Minibinder variants against a Chloroflexota ACT domain-containing protein

Exposed β-strands pose a mixed chemical problem: a binder has to cover their hydrophobic side chains while leaving the nearby polar groups with partners or access to water. On this target, an ACT domain-containing protein from Chloroflexota, the site combined two phenylalanines and an isoleucine with serines, a threonine and several charged residues.

Target sequence: MRIKQVSVFVSNEPGRLVDMLKPLSDNEIDIQALSVADSTDFGIVRMVVSNTEGAVKALHDAQFTVRINEVLVYDMPNVPGGLLKAVVEPLAKVGINLEYFYAFTESETGKAKVVLKVSDIDRAEDVLGKG

Starting binder, 81 residues: SPDDSEEPLDPEQIEAKIERYARKVLKFLKENGFGPDHPDVKVFKSLVEDNPETRRKLREFLKENPGAKPYEVLQFVLKNN

The structures and binding effects described here were inferred by computation, and none was measured. The starting binder met the target mainly through helices 1 and 4, with further contacts from its loops and helix 2. Each variant was built on the working design, meaning the best so far, and compared with it.

D40E, in binder helix 2, ranked far lower than the starting design. The aspartate had rested against target R67 and formed a salt bridge with it, whereas the glutamate variant could not be placed reliably on the target. Since the charge was unchanged, the extra methylene may have been a poor geometric fit.

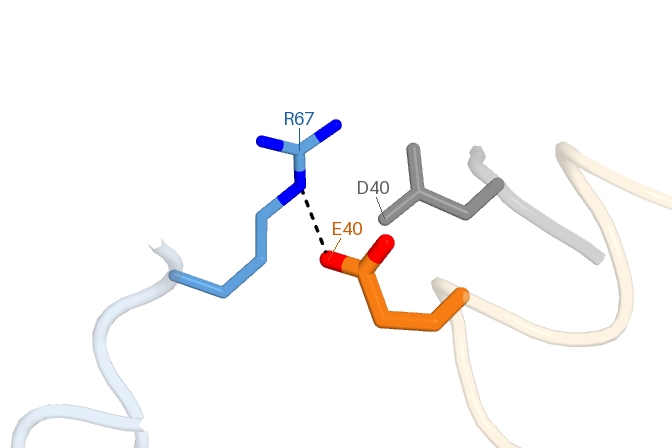
D40E beside target R67, with the old side chain in gray, the new one in orange and the target residue in blue. Dashes in these pictures mark polar contacts in a single prediction; some don't hold up in repeat predictions, and the text doesn't count them.

P70Y, in helix 4, was predicted to weaken binding greatly. The proline had sat against target loop residues D41 and F42. No dependable bound structure emerged with tyrosine, so crowding of that loop by the much larger ring was only a plausible explanation.

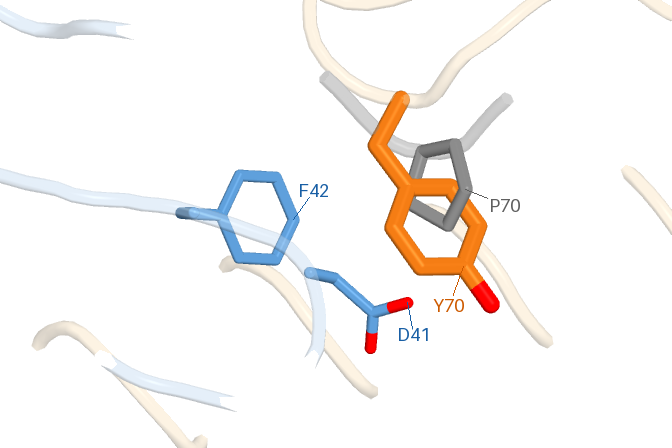
P70Y near target D41 and F42, with the variant laid onto the earlier design's pose.

With L78T, also in helix 4, predicted affinity fell sharply. Leucine had covered target T65, and the variant's binding mode was uncertain. Threonine is shorter, more polar and less suited to a helix, so it may have cost both hydrophobic contact and helical stability.

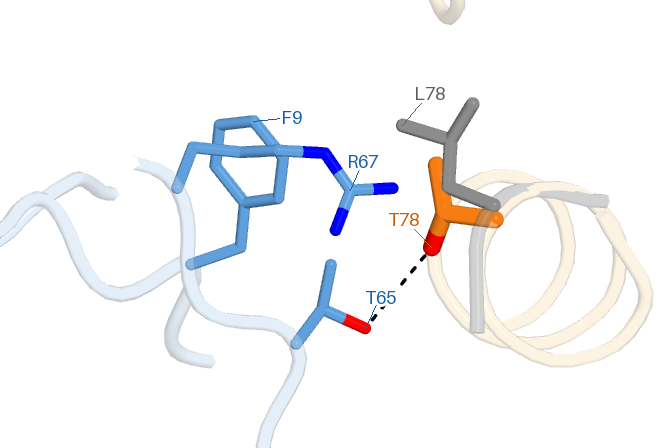
L78T with target F9, T65 and R67.

F28L, in helix 1, was far inferior by the score. The phenylalanine had lain across target F9, S39, F42, G43 and I44, the hydrophobic center of the site. Leucine gave no trustworthy model of the complex, suggesting that a smaller, branched side chain could not replace the broad face of a ring.

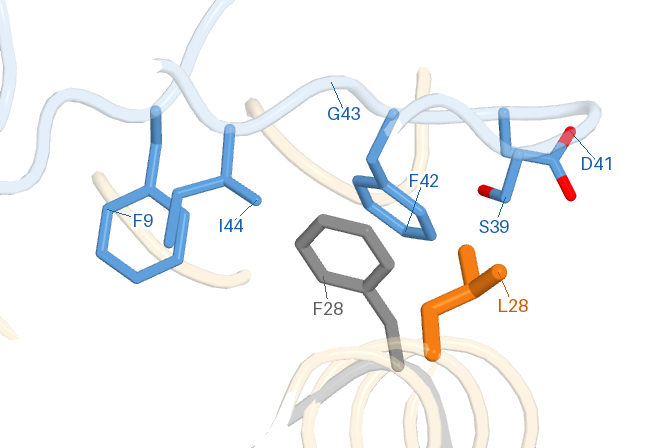
F28L laid onto the earlier design's pose, among target F9, S39, F42, G43 and I44.

The helix 1 pair V25N+F28Y ranked much lower. Binder V25 had touched target F42, beside the patch under binder F28, and the new contacts could not be established. Asparagine may have been too polar for that aromatic surface, but its effect could not be separated from that of the added tyrosine hydroxyl.

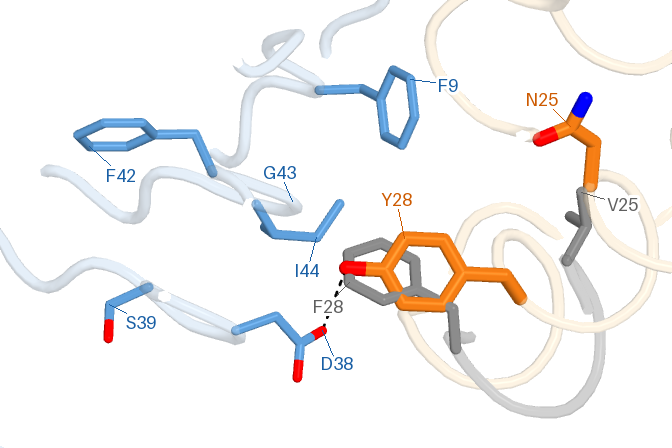
V25N+F28Y with target F9, S39, F42 and I44 among the surrounding residues.

G33N+L78W, changing the loop after helix 1 together with helix 4, lowered predicted affinity steeply. The glycine backbone had hydrogen-bonded to target K117, and the leucine had contacted target T65. The variant's placement was unresolved. Reduced loop freedom, the bulk of tryptophan or both could have been responsible.

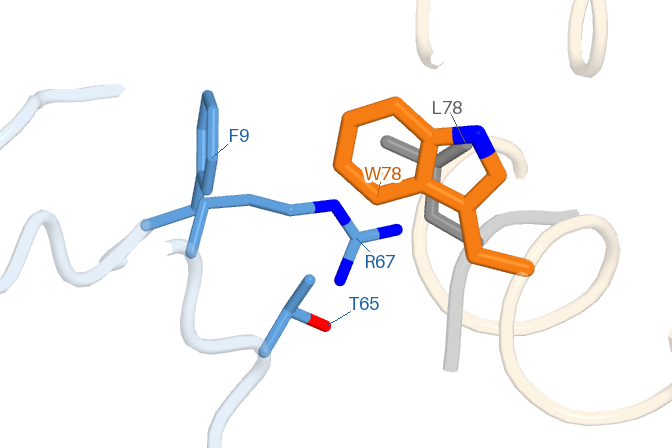
The L78W edit with target F9, T65 and R67.

Y71A, in helix 4, was predicted to weaken binding severely. Tyrosine had pressed against target F9, V10, S11 and F42 and hydrogen-bonded to the F9 backbone. A methyl group can supply neither that coverage nor that bond, which probably explained why no convincing complex was obtained.

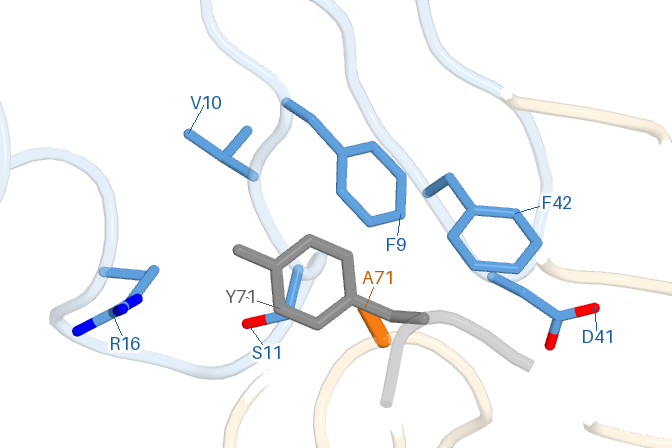
Y71A facing target F9, V10, S11 and F42.

Q75L, one helical turn along, ranked far below the working design. Glutamine had made hydrogen bonds to the backbone of target Q63 and T65 and to the T65 side chain. The variant had no well-defined position on the target. Leucine's side chain cannot hydrogen-bond, so it may have covered these polar groups without satisfying them.

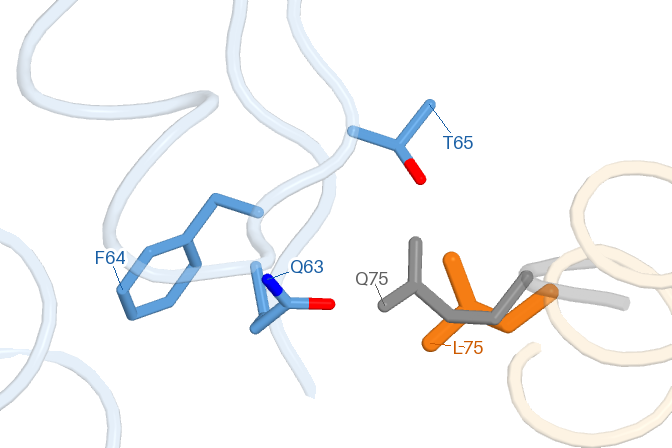
Q75L alongside target Q63, F64 and T65.

For F28M, in helix 1, predicted affinity fell a long way. The ring that had spanned target F9, F42 and I44 became a flexible chain, and the bound arrangement was left in doubt. Taken with F28L, this suggested that the position needed aromatic shape as well as hydrophobicity.

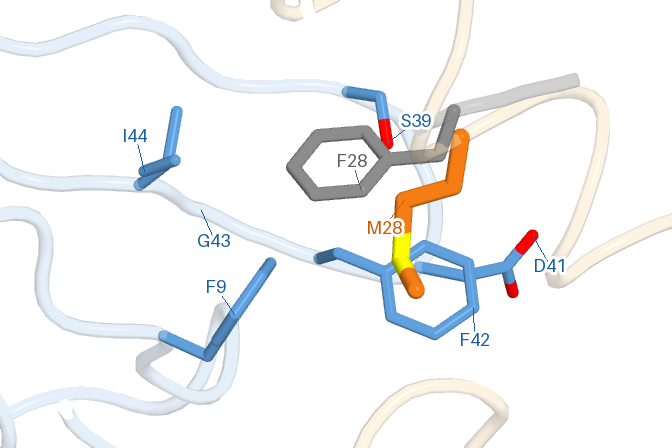
F28M laid onto the earlier design's pose, near target F9, S39, F42, G43 and I44.

Y71L+L74M, both in helix 4, was inferior by the score, and the starting sequence remained the working design. Binder L71 still touched target V10, S11 and F42 but lost the tyrosine's packing and backbone hydrogen bond with F9. Binder M74 met target F9 and F42 as leucine had. Nearby, binder Q75 lost its bonds to the target Q63 backbone and T65 side chain. The thinner polar network was a likely cause, although neither edit was tested alone.

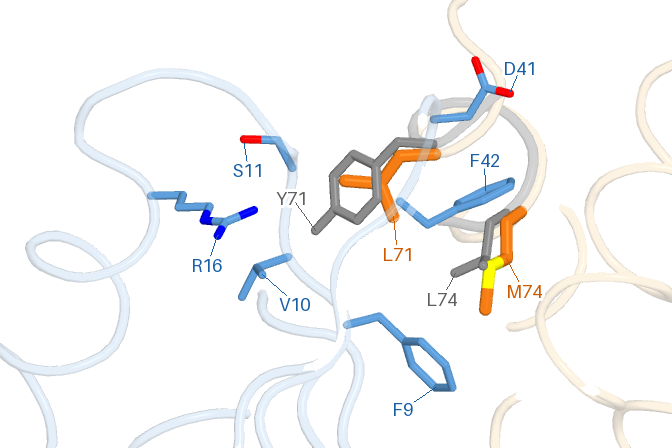
Y71L+L74M with target F9, V10, S11 and F42.

L47G, in helix 2, ranked higher and entered the working design. Neither residue made steady contact with the target, yet the interface shifted. The binder G33 backbone gained a hydrogen bond to target R67, and binder F34 reached target S7 and T65. The salt bridges from binder D40 and K69 to target R67 and E13, respectively, disappeared, as did contact between binder L74 and target F42. Removing the leucine may have let the binder settle differently, but the contacts offered no direct explanation.

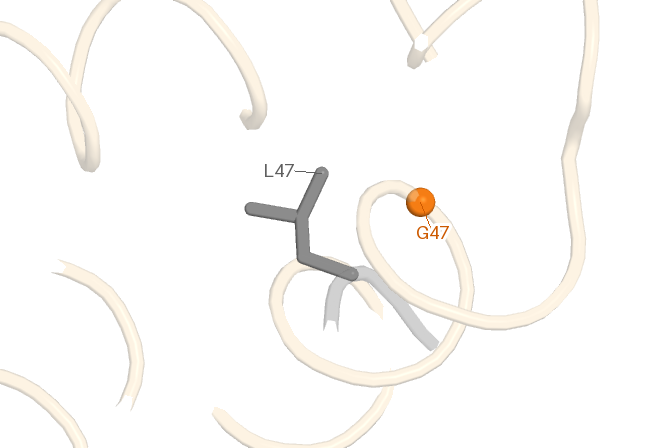
L47G, with the old binder laid onto the new pose and no target residue near enough to draw.

V25A+F28Y, in helix 1, was predicted to strengthen binding, and both edits were carried forward. Alanine still touched target F42, while tyrosine kept the phenylalanine's contacts and added a hydrogen bond to the target A37 backbone. Binder K24 left target F42, and binder Y71 lost its bond to the target F9 backbone. The contrast with V25N+F28Y pointed to asparagine as the earlier problem, though L47G was now present too.

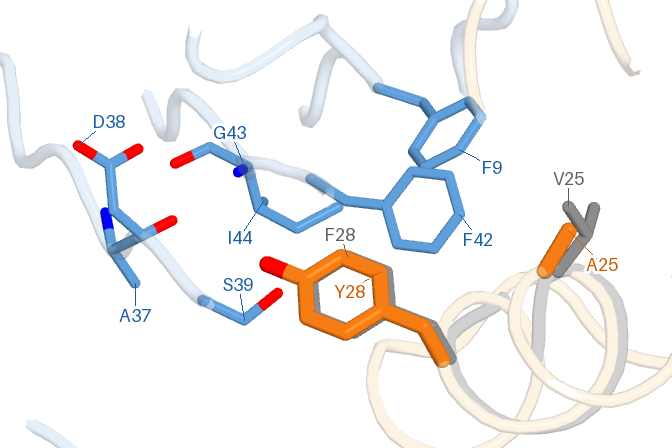
V25A+F28Y with target F9, A37, S39, F42 and I44.

Predicted affinity rose with L74Y, in helix 4, which joined the working design. Leucine had by then touched only target F9. Tyrosine spanned F9 and T65 and hydrogen-bonded to T65, so a ring tipped with a hydroxyl appeared to suit this border between nonpolar and polar surface. Binder F34 also gained contact with target V8, binder K24 returned to target F42, and binder Y71 regained its bond to the target F9 backbone.

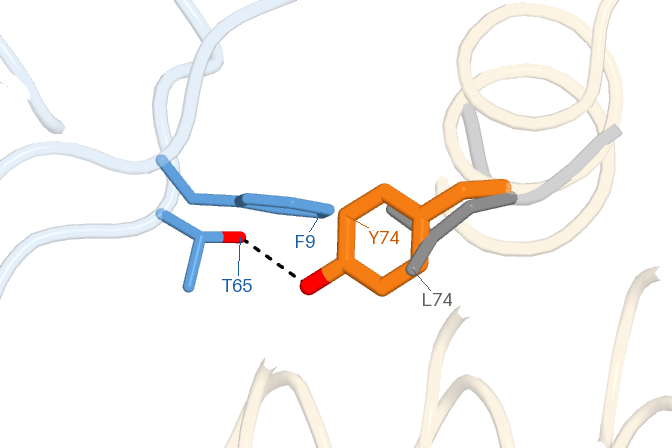
L74Y next to target F9 and T65.

Y28F+F34D, in helix 1 and the following loop, ranked far lower. Binder F28 packed against the same residues as tyrosine had. Binder F34 had covered target S7, V8, I44, T65, V66 and R67, whereas aspartate formed a salt bridge with target R46, hydrogen bonds to S7 and Y100, and backbone hydrogen bonds with R67 and N69. Binder N32 lost its own bond to target R46. The new polar contacts probably did not repay the lost aromatic packing and the cost of desolvating a carboxylate, although Y28F may have contributed.

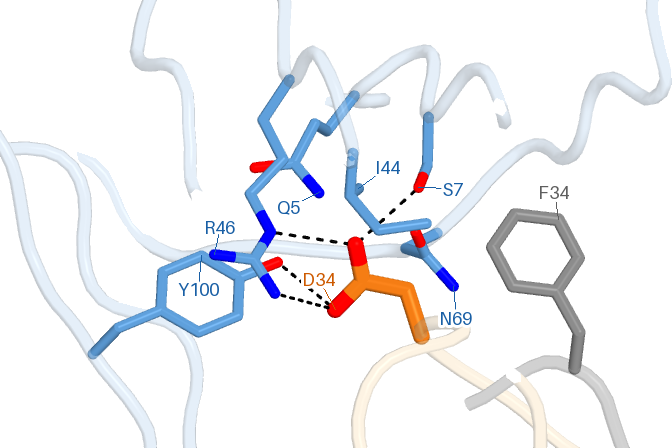
F34D near target S7, I44, R46, N69 and Y100, with the old binder laid onto the new pose.

P70A, in helix 4, left predicted affinity essentially unchanged and was not adopted. Alanine kept the contact with target F42 and gave up the one with D41. Set beside P70Y, which was made on an earlier working design, this suggested that compactness mattered more here than the proline ring itself.

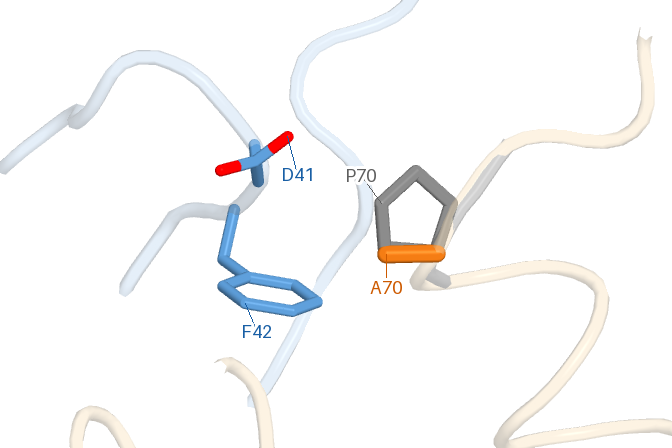
P70A beside target D41 and F42.

N32Y+Y71S, in helices 1 and 4, was predicted to weaken binding. Binder Y32 spread over target F9, F42, G43 and I44 but lacked the asparagine's hydrogen bond to R46, and binder Y28 lost contact with target G43 and I44. Binder S71 touched target S11 and hydrogen-bonded to E13, giving up F9, V10 and F42. Binder E72 also came close to the like-charged target E13. Competition between rings, the missing tyrosine at position 71 and charge repulsion could each have played a part.

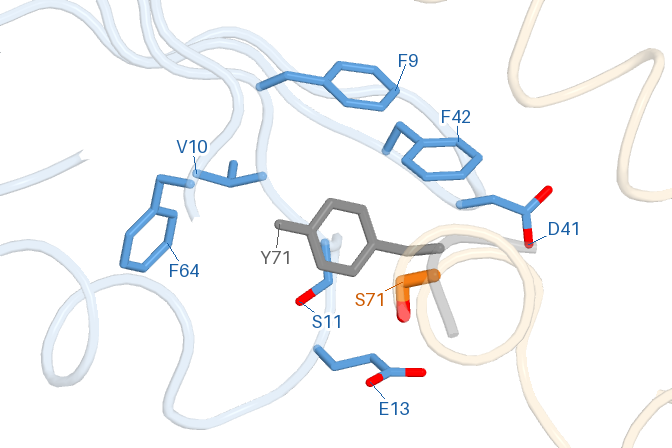
The Y71S edit with target F9, V10, S11, E13 and F42.

G33D, in the loop after helix 1, ranked about level with the working design, which kept its glycine. The backbone hydrogen bond to target R67 survived. Aspartate added a salt bridge to target K117 but also lay near target E99, so attraction and repulsion may have roughly cancelled.

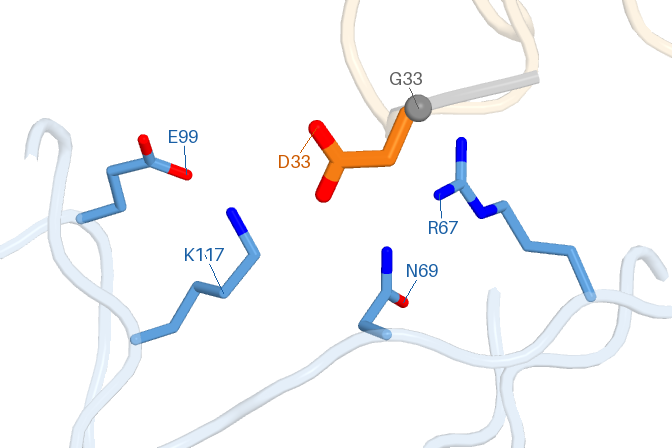
G33D among target R67, N69, E99 and K117.

D40N, in helix 2, made no appreciable difference to predicted affinity and was not retained. The aspartate now rested on target T65 and hydrogen-bonded to it, and asparagine did the same. With the original salt bridge to target R67 already gone, the negative charge appeared dispensable.

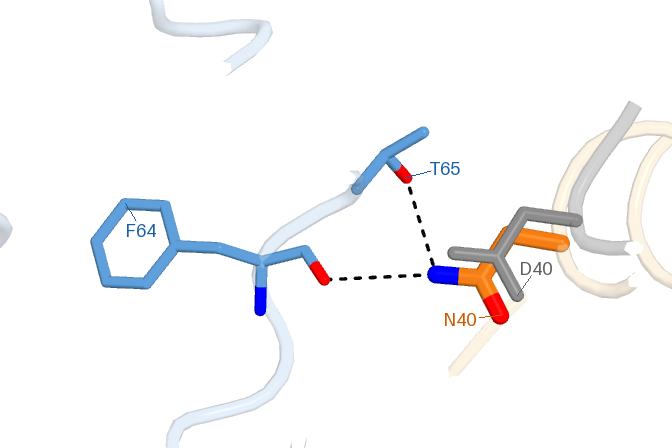
D40N with target F64 and T65.

The best design overall carried V25A+F28Y+L47G+L74Y. It ranked far higher than the start, and its interface was predicted with confidence.

Final sequence: SPDDSEEPLDPEQIEAKIERYARKALKYLKENGFGPDHPDVKVFKSGVEDNPETRRKLREFLKENPGAKPYEVYQFVLKNN

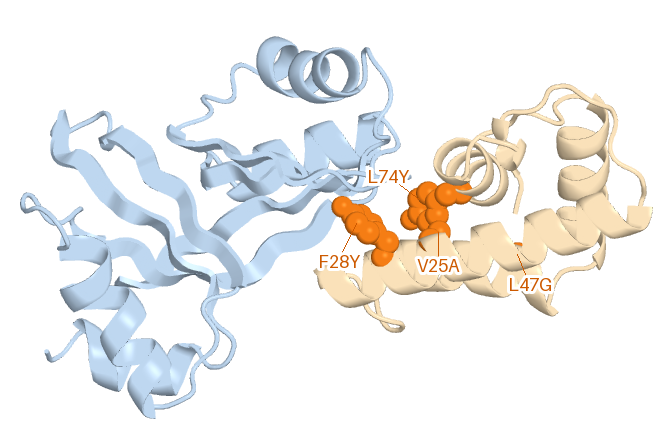
The whole final complex, with the target in pale blue, the binder in pale orange and the side chains that differ from the start as orange spheres.

The predictions favored aromatic coverage of target F9, F42 and I44, with hydrogen bonds around the margin. Binder position 28 called for phenylalanine or tyrosine, although the tyrosine's bond to target A37 did not persist in the final model. Tyrosine was preferred at binder positions 71 and 74, where it combined packing with bonds to the target F9 backbone and T65, respectively. Binder F34 extended the coverage across the strands, though it was tested only in a paired edit. Glutamine at 75 and leucine at 78 were favored over the replacements tried, as was glycine over leucine at 47, away from the interface.

Compact residues suited the binder's edges: alanine or valine at 25, proline or alanine at 70, and aspartate or asparagine at 40. The predictions argued against aliphatic replacements for the central rings, a bulky residue at 70, glutamate at 40 and, less certainly, polar residues at 25 or 34. Added salt bridges brought no predicted gain where they came with a nearby like charge or displaced aromatic packing.